# Tuning a minibinder against UDP-3-O-acyl-N-acetylglucosamine deacetylase

The target is UDP-3-O-acyl-N-acetylglucosamine deacetylase from Enterobacteriaceae.

Target sequence: MIKQKTIKNIVELSGIGLHSGSSIHMKIMPATANSGIRFRRTDLNPSVDIQLRAEQVHDTMLATSLINPQGIRVSTIEHFLSAVSSLGIDNLLVELDAPELPILDGSAREFIDSLINAGSIEQCALKKYLLIKKTVSVKDGDKWALLHPDSKFSVMTPTY

Starting minibinder: DSKPIVNNPNDSSSFEVGDSDSFKVDASNSFAAKLLLGIGVMAMLLKTIDDDDEETIKKLLRRLLKKAPDIKGIIIKVRKIEISS

Modelled complex:
């Protein structure tokens, strides 16, 4: 059984917003077990917390955004989420002084490097897995995707 | 006829859904980089879904197909673990 993780040390990052061109400050903090990924918009008064939820993620032409039911958003989340996922981190609080994350180098690289440097802590809760009893599939024209239960995570594509 | 793109948590180009160890994500400037980015985001989003929410799972699968226009089909295998007690 594998335990949940958060970061050991706080990470502070600054960079330019893709959409605004303004300097954005971002603070990534450890969070309690089972809290998931939560964004806190500190540029709003009072501050607003926005929980990462799959049903609240929307893709725009340039970026992936998290938008709560009140229309409050955090944009440009894709590289950060990829970094967090690749490092197996479950619980974080992310303070942000703008409606978007900084673009940095346009990749997950600096997020990954900063999170590795912060270190991680195992927490007293086991990781939660999506439990699937049967295959779930979709088609879009002649394109298709399957989510299938197995003993391990893997991704496959047919060869031509 | 199928070839794994992402296979094992310790593979340099693989992602782990629900099994957390670090691995390198270093497929920049390529088709594989876009696919791996999409898979990483989907892996985080899958953690926020209840087991019975098939419609949200389908939404995420459709999103992944949109992010990978050059792939005709994709199979994602997720770890099935029942947590006892």
């Amino acid at each position: 059984m594998i335990k949940q993780k958060t970061i050991k040390n706080i990470v502070e990052l600054s960079g330019i917003g893709l959409h605004s061109g303004s300097s954005i400050h971002m603070k990534i903090m450890p969070a309690t077990a089972n809290s998931g990924i939560r964004f806190r918009r500190t540029d709003l008064n009072p501050s607003v917390d926005i929980q990462l939820r799959a049903e609240q993620v929307h893709d725009t032409m340039l970026a992936t955004s998290l938008i709560n039911p009140q229309g409050i958003r955090v944009s440009t989340i894709e590289h950060f989420l990829s970094a967090v996922s690749s490092l197996g981190i479950d619980n974080l609080l992310v303070e942000l002084d703008a409606p978007e994350l900084p673009i940095l180098d346009g990749s997950a690289r600096e997020f990954i490097d900063s999170l590795i440097n912060a270190g991680s802590i195992e927490q007293c809760a086991l990781k939660k897995y999506l439990l699937i009893k049967k295959t779930v599939s979709v088609k879009d024209g002649d394109k298709w995707a399957l989510l299938h239960p197995d003993s391990k995570f893997s991704v496959m594509t047919p060869t031509y | 006829d199928s070839k794994p793109i992402v296979n094992n948590p310790n593979d340099s180009s693989s992602f782990e859904v629900g099994d957390s160890d670090s691995f390198k994500v270093d497929a920049s400037n390529s088709f594989a980089a876009k696919l791996l980015l999409g898979i990483g985001v989907m892996a985080m989003l899958l953690k926020t879904i209840d087991d019975d929410d098939e419609e949200t799972i389908k939404k995420l699968l459709r999103r992944l197909l949109k992010k990978a226009p050059d792939i005709k089909g994709i199979i994602i295998k997720v770890r099935k673990i029942e947590i006892s007690s």

All structures and binding effects described here are computed predictions, not laboratory measurements.

## 1. K3Q/K80Y

The binder's loop residue Lys3 touches target Thr157 and Thr159, while its strand residue Lys80 meets Pro149 and Asp150. What happens when both lose their charge?

Result: The pair is predicted to be neutral, so the starting sequence remains the working design. Gln3 has no lasting contact, while Tyr80 adds packing against target Leu131.

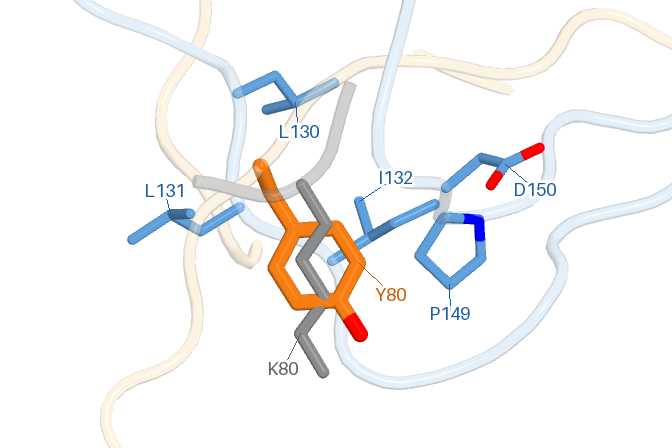
K80Y near target Leu131, Pro149 and Asp150, with the old side chain gray, the new one orange and target residues blue. These views use one predicted model apiece and draw its polar contacts as dashes; the text goes by what most predictions agree on, which may be fewer bonds.

## 2. S20Q/T48L

Binder Ser20, in a loop, only grazes the target. Thr48, in the first helix, rests against target Leu52 and Arg53 and hydrogen-bonds to Ala54's backbone. How do larger residues fare?

Result: The mutant is predicted to bind more weakly. Leu48 keeps the packing but has no hydroxyl for the hydrogen bond, a plausible cost, though Gln20 may contribute.

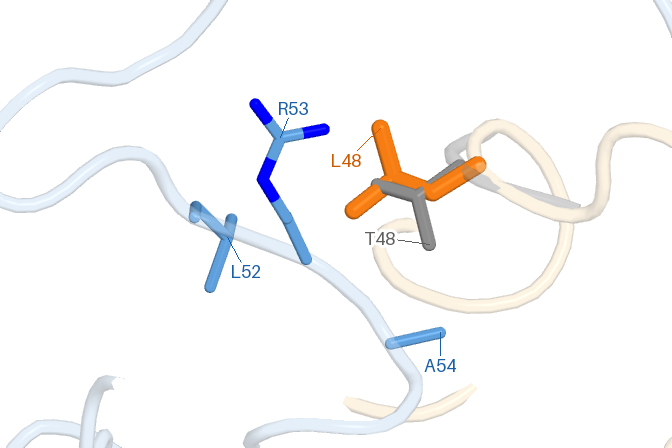
T48L beside target Leu52, Arg53 and Ala54.

## 3. V78M

Val78, on the binder's first strand, contacts target Ile132, Leu147 and Phe153. Does a longer hydrophobic side chain suit this patch?

Result: V78M is predicted to be beneficial and enters the working design. Met78 retains Leu147, Phe153 and the backbone bonds to His148 and Asp150, while binder Arg79 gains backbone pairing with Ile132. Flexible methionine may let the strand settle better.

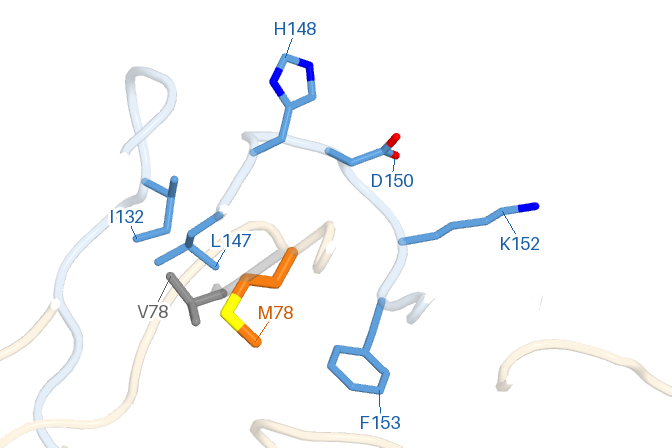
V78M among target Ile132, Leu147 and Phe153.

## 4. K80M

Binder Lys80 now lies against target Tyr129 and Leu131. Can methionine do the same job?

Result: This mutant is a poorer predicted binder. Met80 reaches target Ile132, Pro149 and Asp150 but leaves Tyr129, perhaps an unfavorable trade.

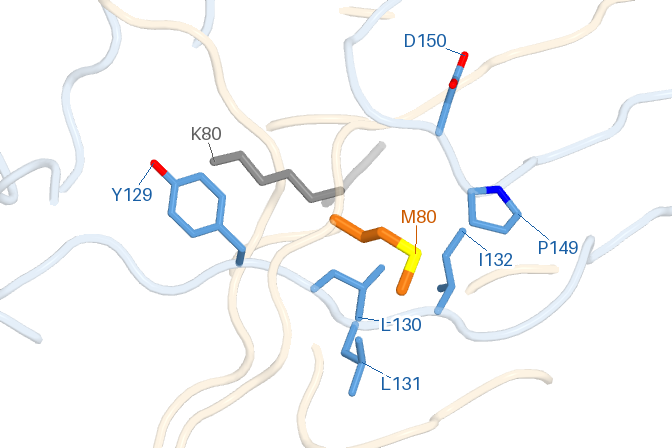
K80M near target Tyr129, Leu131, Ile132 and Pro149.

## 5. L45Y

From the binder's first helix, Leu45 nestles among target Leu52, Ala54 and Val57. What would an aromatic ring do here?

Result: The mutant is expected to be a much weaker binder. It sits differently on the target, and Tyr45 keeps only Ala54. The ring is probably too bulky for this hydrophobic niche.

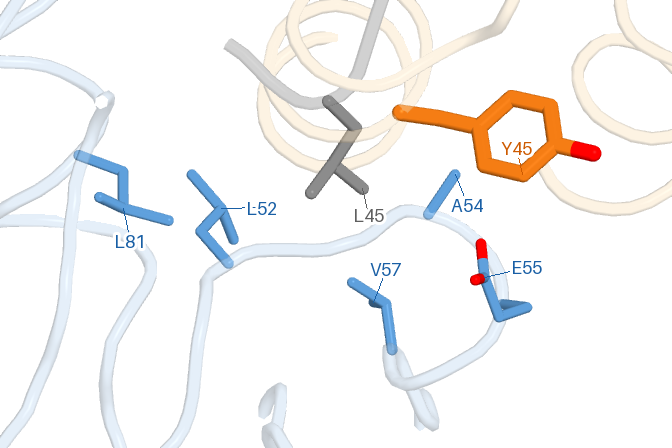
L45Y beside target Leu52, Ala54 and Val57.

## 6. L36P/R62F

Binder Leu36, in the first helix, brushes target Ser82, and Arg62, in the second, leans on Val138. How do proline and phenylalanine compare?

Result: Predicted binding weakens. The binder moves, Pro36 holds no contact, and Phe62 meets target Asp140 instead of Val138. Proline may disturb the helix, but either substitution could be responsible.

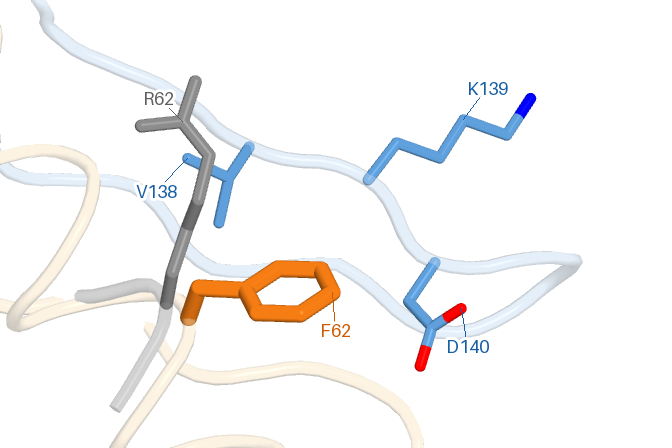
R62F near target Val138 and Asp140.

## 7. R62P

Binder Arg62 and its contact with target Val138 are tested alone. What does proline do in this position?

Result: The substitution is predicted to be strongly deleterious. Pro62 still touches Val138, but neighboring binder Arg63 loses its hydrogen bond to target Thr64. Lacking a backbone NH, proline likely distorts the helix.

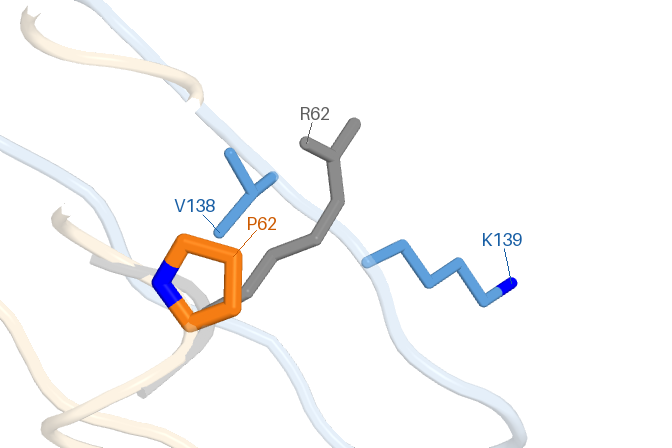
R62P beside target Val138 and Lys139.

## 8. K3F/R63H

Binder Lys3 touches target Thr159. Arg63, in the second helix, forms a salt bridge with target Asp59 and a hydrogen bond with Thr64. What follows when both become rings?

Result: The mutant is predicted to bind far more weakly, in an altered position. His63, shorter and mostly uncharged, keeps the hydrogen bond but not the salt bridge. That loss is a likely cause, although Phe3 also loses its contact.

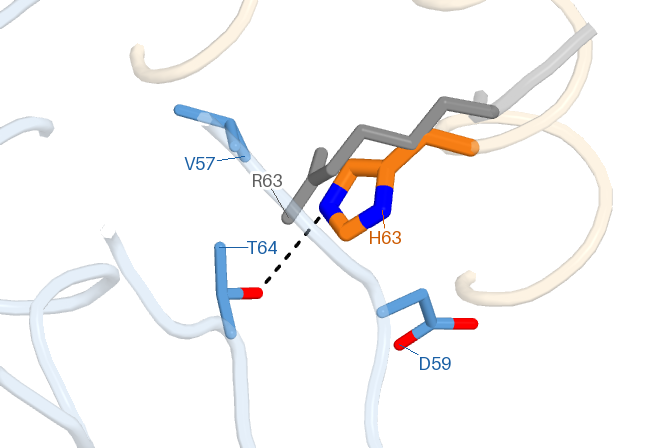
R63H near target Asp59 and Thr64.

## 9. S2Q/V41M

The binder's loop residue Ser2 touches target Met156, and Val41, in the first helix, sits against Glu78 and Leu81. What does extra length bring?

Result: The mutant is a poorer predicted binder. Gln2 only skims Met156, while Met41 extends to target Val57 and Ile77. Crowding is possible, but the two effects cannot be separated.

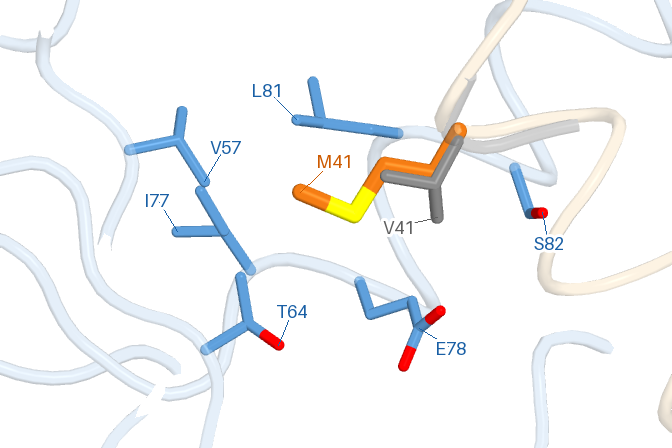
V41M among target Val57, Ile77, Glu78 and Leu81.

## 10. I75E/S85N

Binder Ile75, on the first strand, lies against target Trp144, and the terminal Ser85 hydrogen-bonds to Gln4 and Asn34. How do glutamate and asparagine perform?

Result: The pair is predicted to be deleterious. Glu75 trades Trp144 packing for a hydrogen bond to target His148, and Asn85 loses the serine's bonds. Either loss could outweigh the gain.

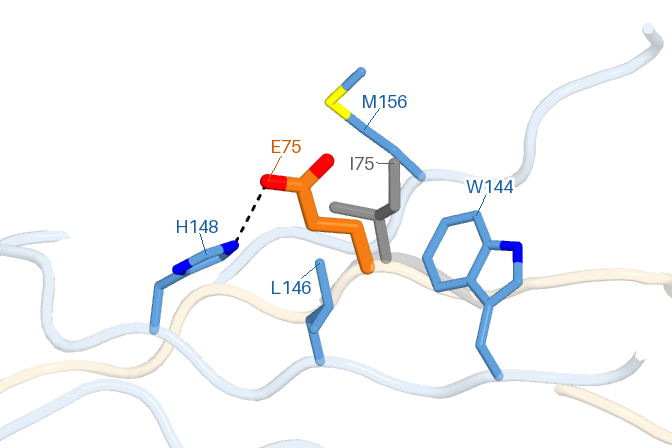
I75E near target Trp144, His148 and Met156.

## 11. L61M/K72L

Leu61, in the binder's second helix, touches target Val138 and Ala145, while its loop residue Lys72 forms a salt bridge with Asp142. Is methionine plus leucine a good exchange?

Result: The mutant is expected to be a weaker binder. Met61 spreads onto target Val136, Leu146 and Leu147, but Leu72 cannot make the salt bridge. That loss, or loosened contacts along the binder's first helix, may explain it.

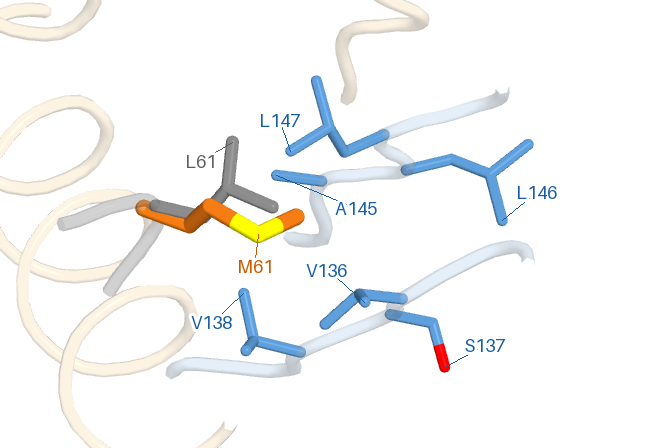
L61M beside target Val136, Val138, Ala145 and Leu147.

## 12. P4W/K80M

The binder's loop residue Pro4 lightly touches target Val155 and Met156, and Lys80 rests on Tyr129 and Leu131. How does K80M fare alongside a tryptophan?

Result: Weaker binding is predicted. Trp4 finds almost nothing to touch, and Met80 again leaves Tyr129, echoing the single substitution.

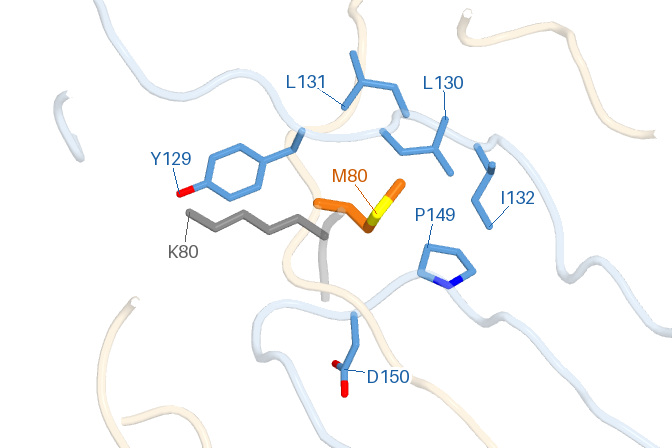
K80M, in the P4W/K80M mutant, near target Tyr129, Leu131 and Pro149.

## 13. K3Q/L36H

Binder Lys3 contacts target Thr159, and Leu36 grazes Ser82. What do polar replacements do at these peripheral sites?

Result: The mutant is predicted to bind more weakly, and its placement changes. Gln3 loses Thr159, while His36 still grazes Ser82. These small differences do not clearly explain the outcome.

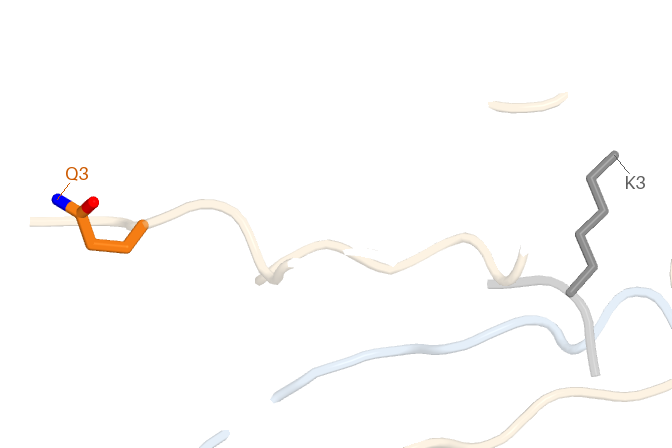
K3Q, with the working design superimposed on the mutant and no target residue near enough to draw.

## 14. L60A

Leu60, in the binder's second helix, leans on target Ala54. Is a methyl group enough?

Result: L60A is predicted to be strongly deleterious. Ala60 no longer reaches the target. The size of the effect suggests that leucine may also support the binder's own helix packing.

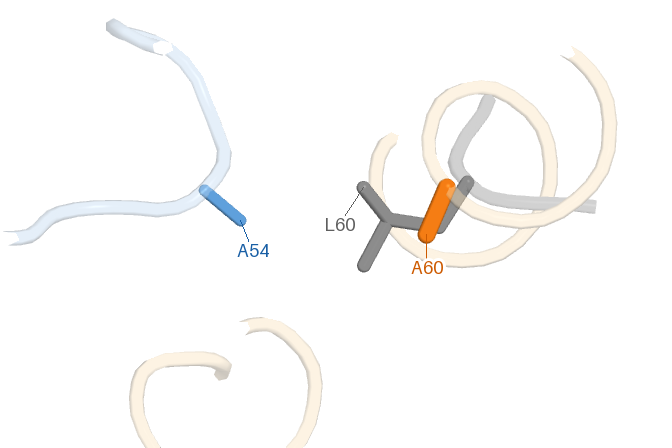
L60A beside target Ala54.

## 15. V6A

In the working design, the binder's loop residue Val6 touches target Phe153 and pairs with Val155's backbone. How does a smaller residue behave?

Result: This mutant is a poorer predicted binder. Ala6 keeps neither contact, so valine's branched side chain may help hold the loop in place.

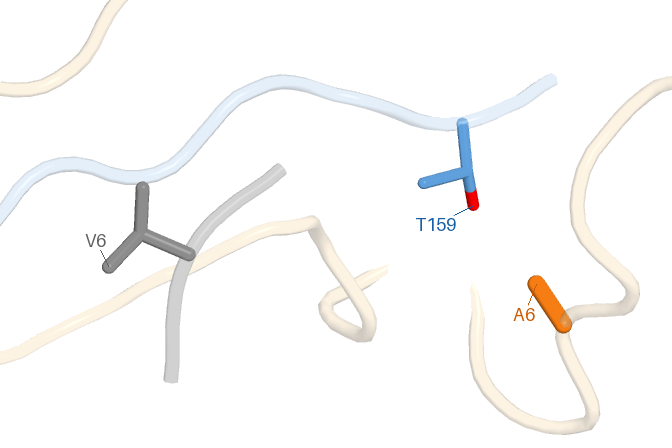
V6A near target Thr159, with the working design superimposed on the mutant.

## 16. R62L/S84N

Binder Arg62 leans on target Val138, and Ser84, near the chain's end, brushes Lys128. What do leucine and asparagine offer?

Result: The mutant is predicted to bind more tightly and becomes the working design. Leu62 touches both Val138 and Asp140, while Asn84 still only brushes Lys128. Leucine favors helices, unlike proline, and is smaller than phenylalanine, which may suit this site, though its contribution is not isolated.

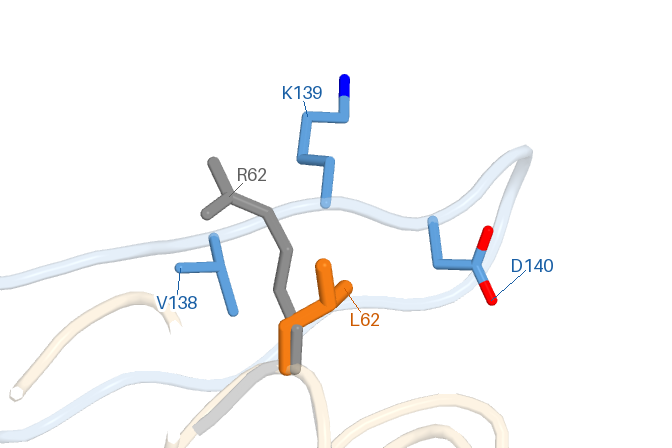
R62L beside target Val138 and Asp140.

## 17. K3E

Binder Lys3 now has no lasting target contact. Does reversing its charge matter?

Result: K3E is predicted to be neutral and is not kept. Glu3 only skims target Thr157, Pro158 and Thr159, where there is no charged side chain to engage.

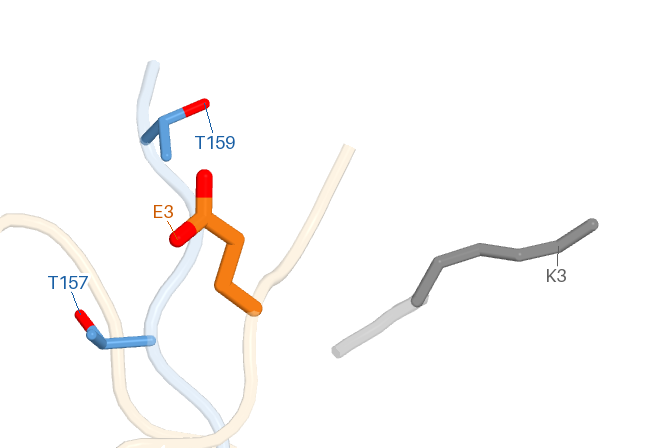
K3E near target Thr157 and Thr159, with the working design superimposed on the mutant.

## What the target wants

The best design carries R62L/V78M/S84N and is a far better predicted binder than the start, with a confidently modelled interface.

Final sequence: DSKPIVNNPNDSSSFEVGDSDSFKVDASNSFAAKLLLGIGVMAMLLKTIDDDDEETIKKLLLRLLKKAPDIKGIIIKMRKIEINS

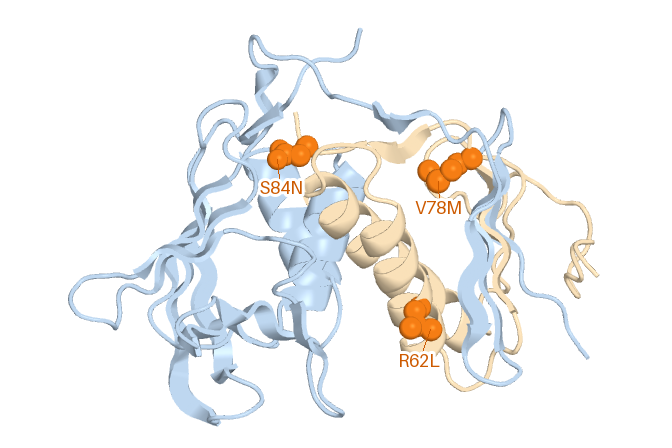
The final complex, with the target pale blue, the binder pale orange and the substituted side chains as orange spheres.

The predictions favor binder strands that pair with the target's backbone, with Met78 against target Leu147 and Phe153. On the binder's helices, they favor aliphatic side chains: Leu45 among target Leu52, Ala54 and Val57, Leu60 against Ala54 and, less certainly, Leu62 against Val138. Binder Val6 and Lys80 fare better than alanine and methionine, respectively.

Mutants with several substitutions also suggest keeping binder Thr48's hydroxyl for target Ala54, Arg63's charge for Asp59, and Ile75's hydrophobic surface for Trp144.

The predictions argue against proline within the binder's helices, tyrosine at position 45 and alanine at position 60. Extra contacts alone are a poor guide, since methionines at positions 41, 61 and 80 all touch more of the target in mutants expected to bind more weakly.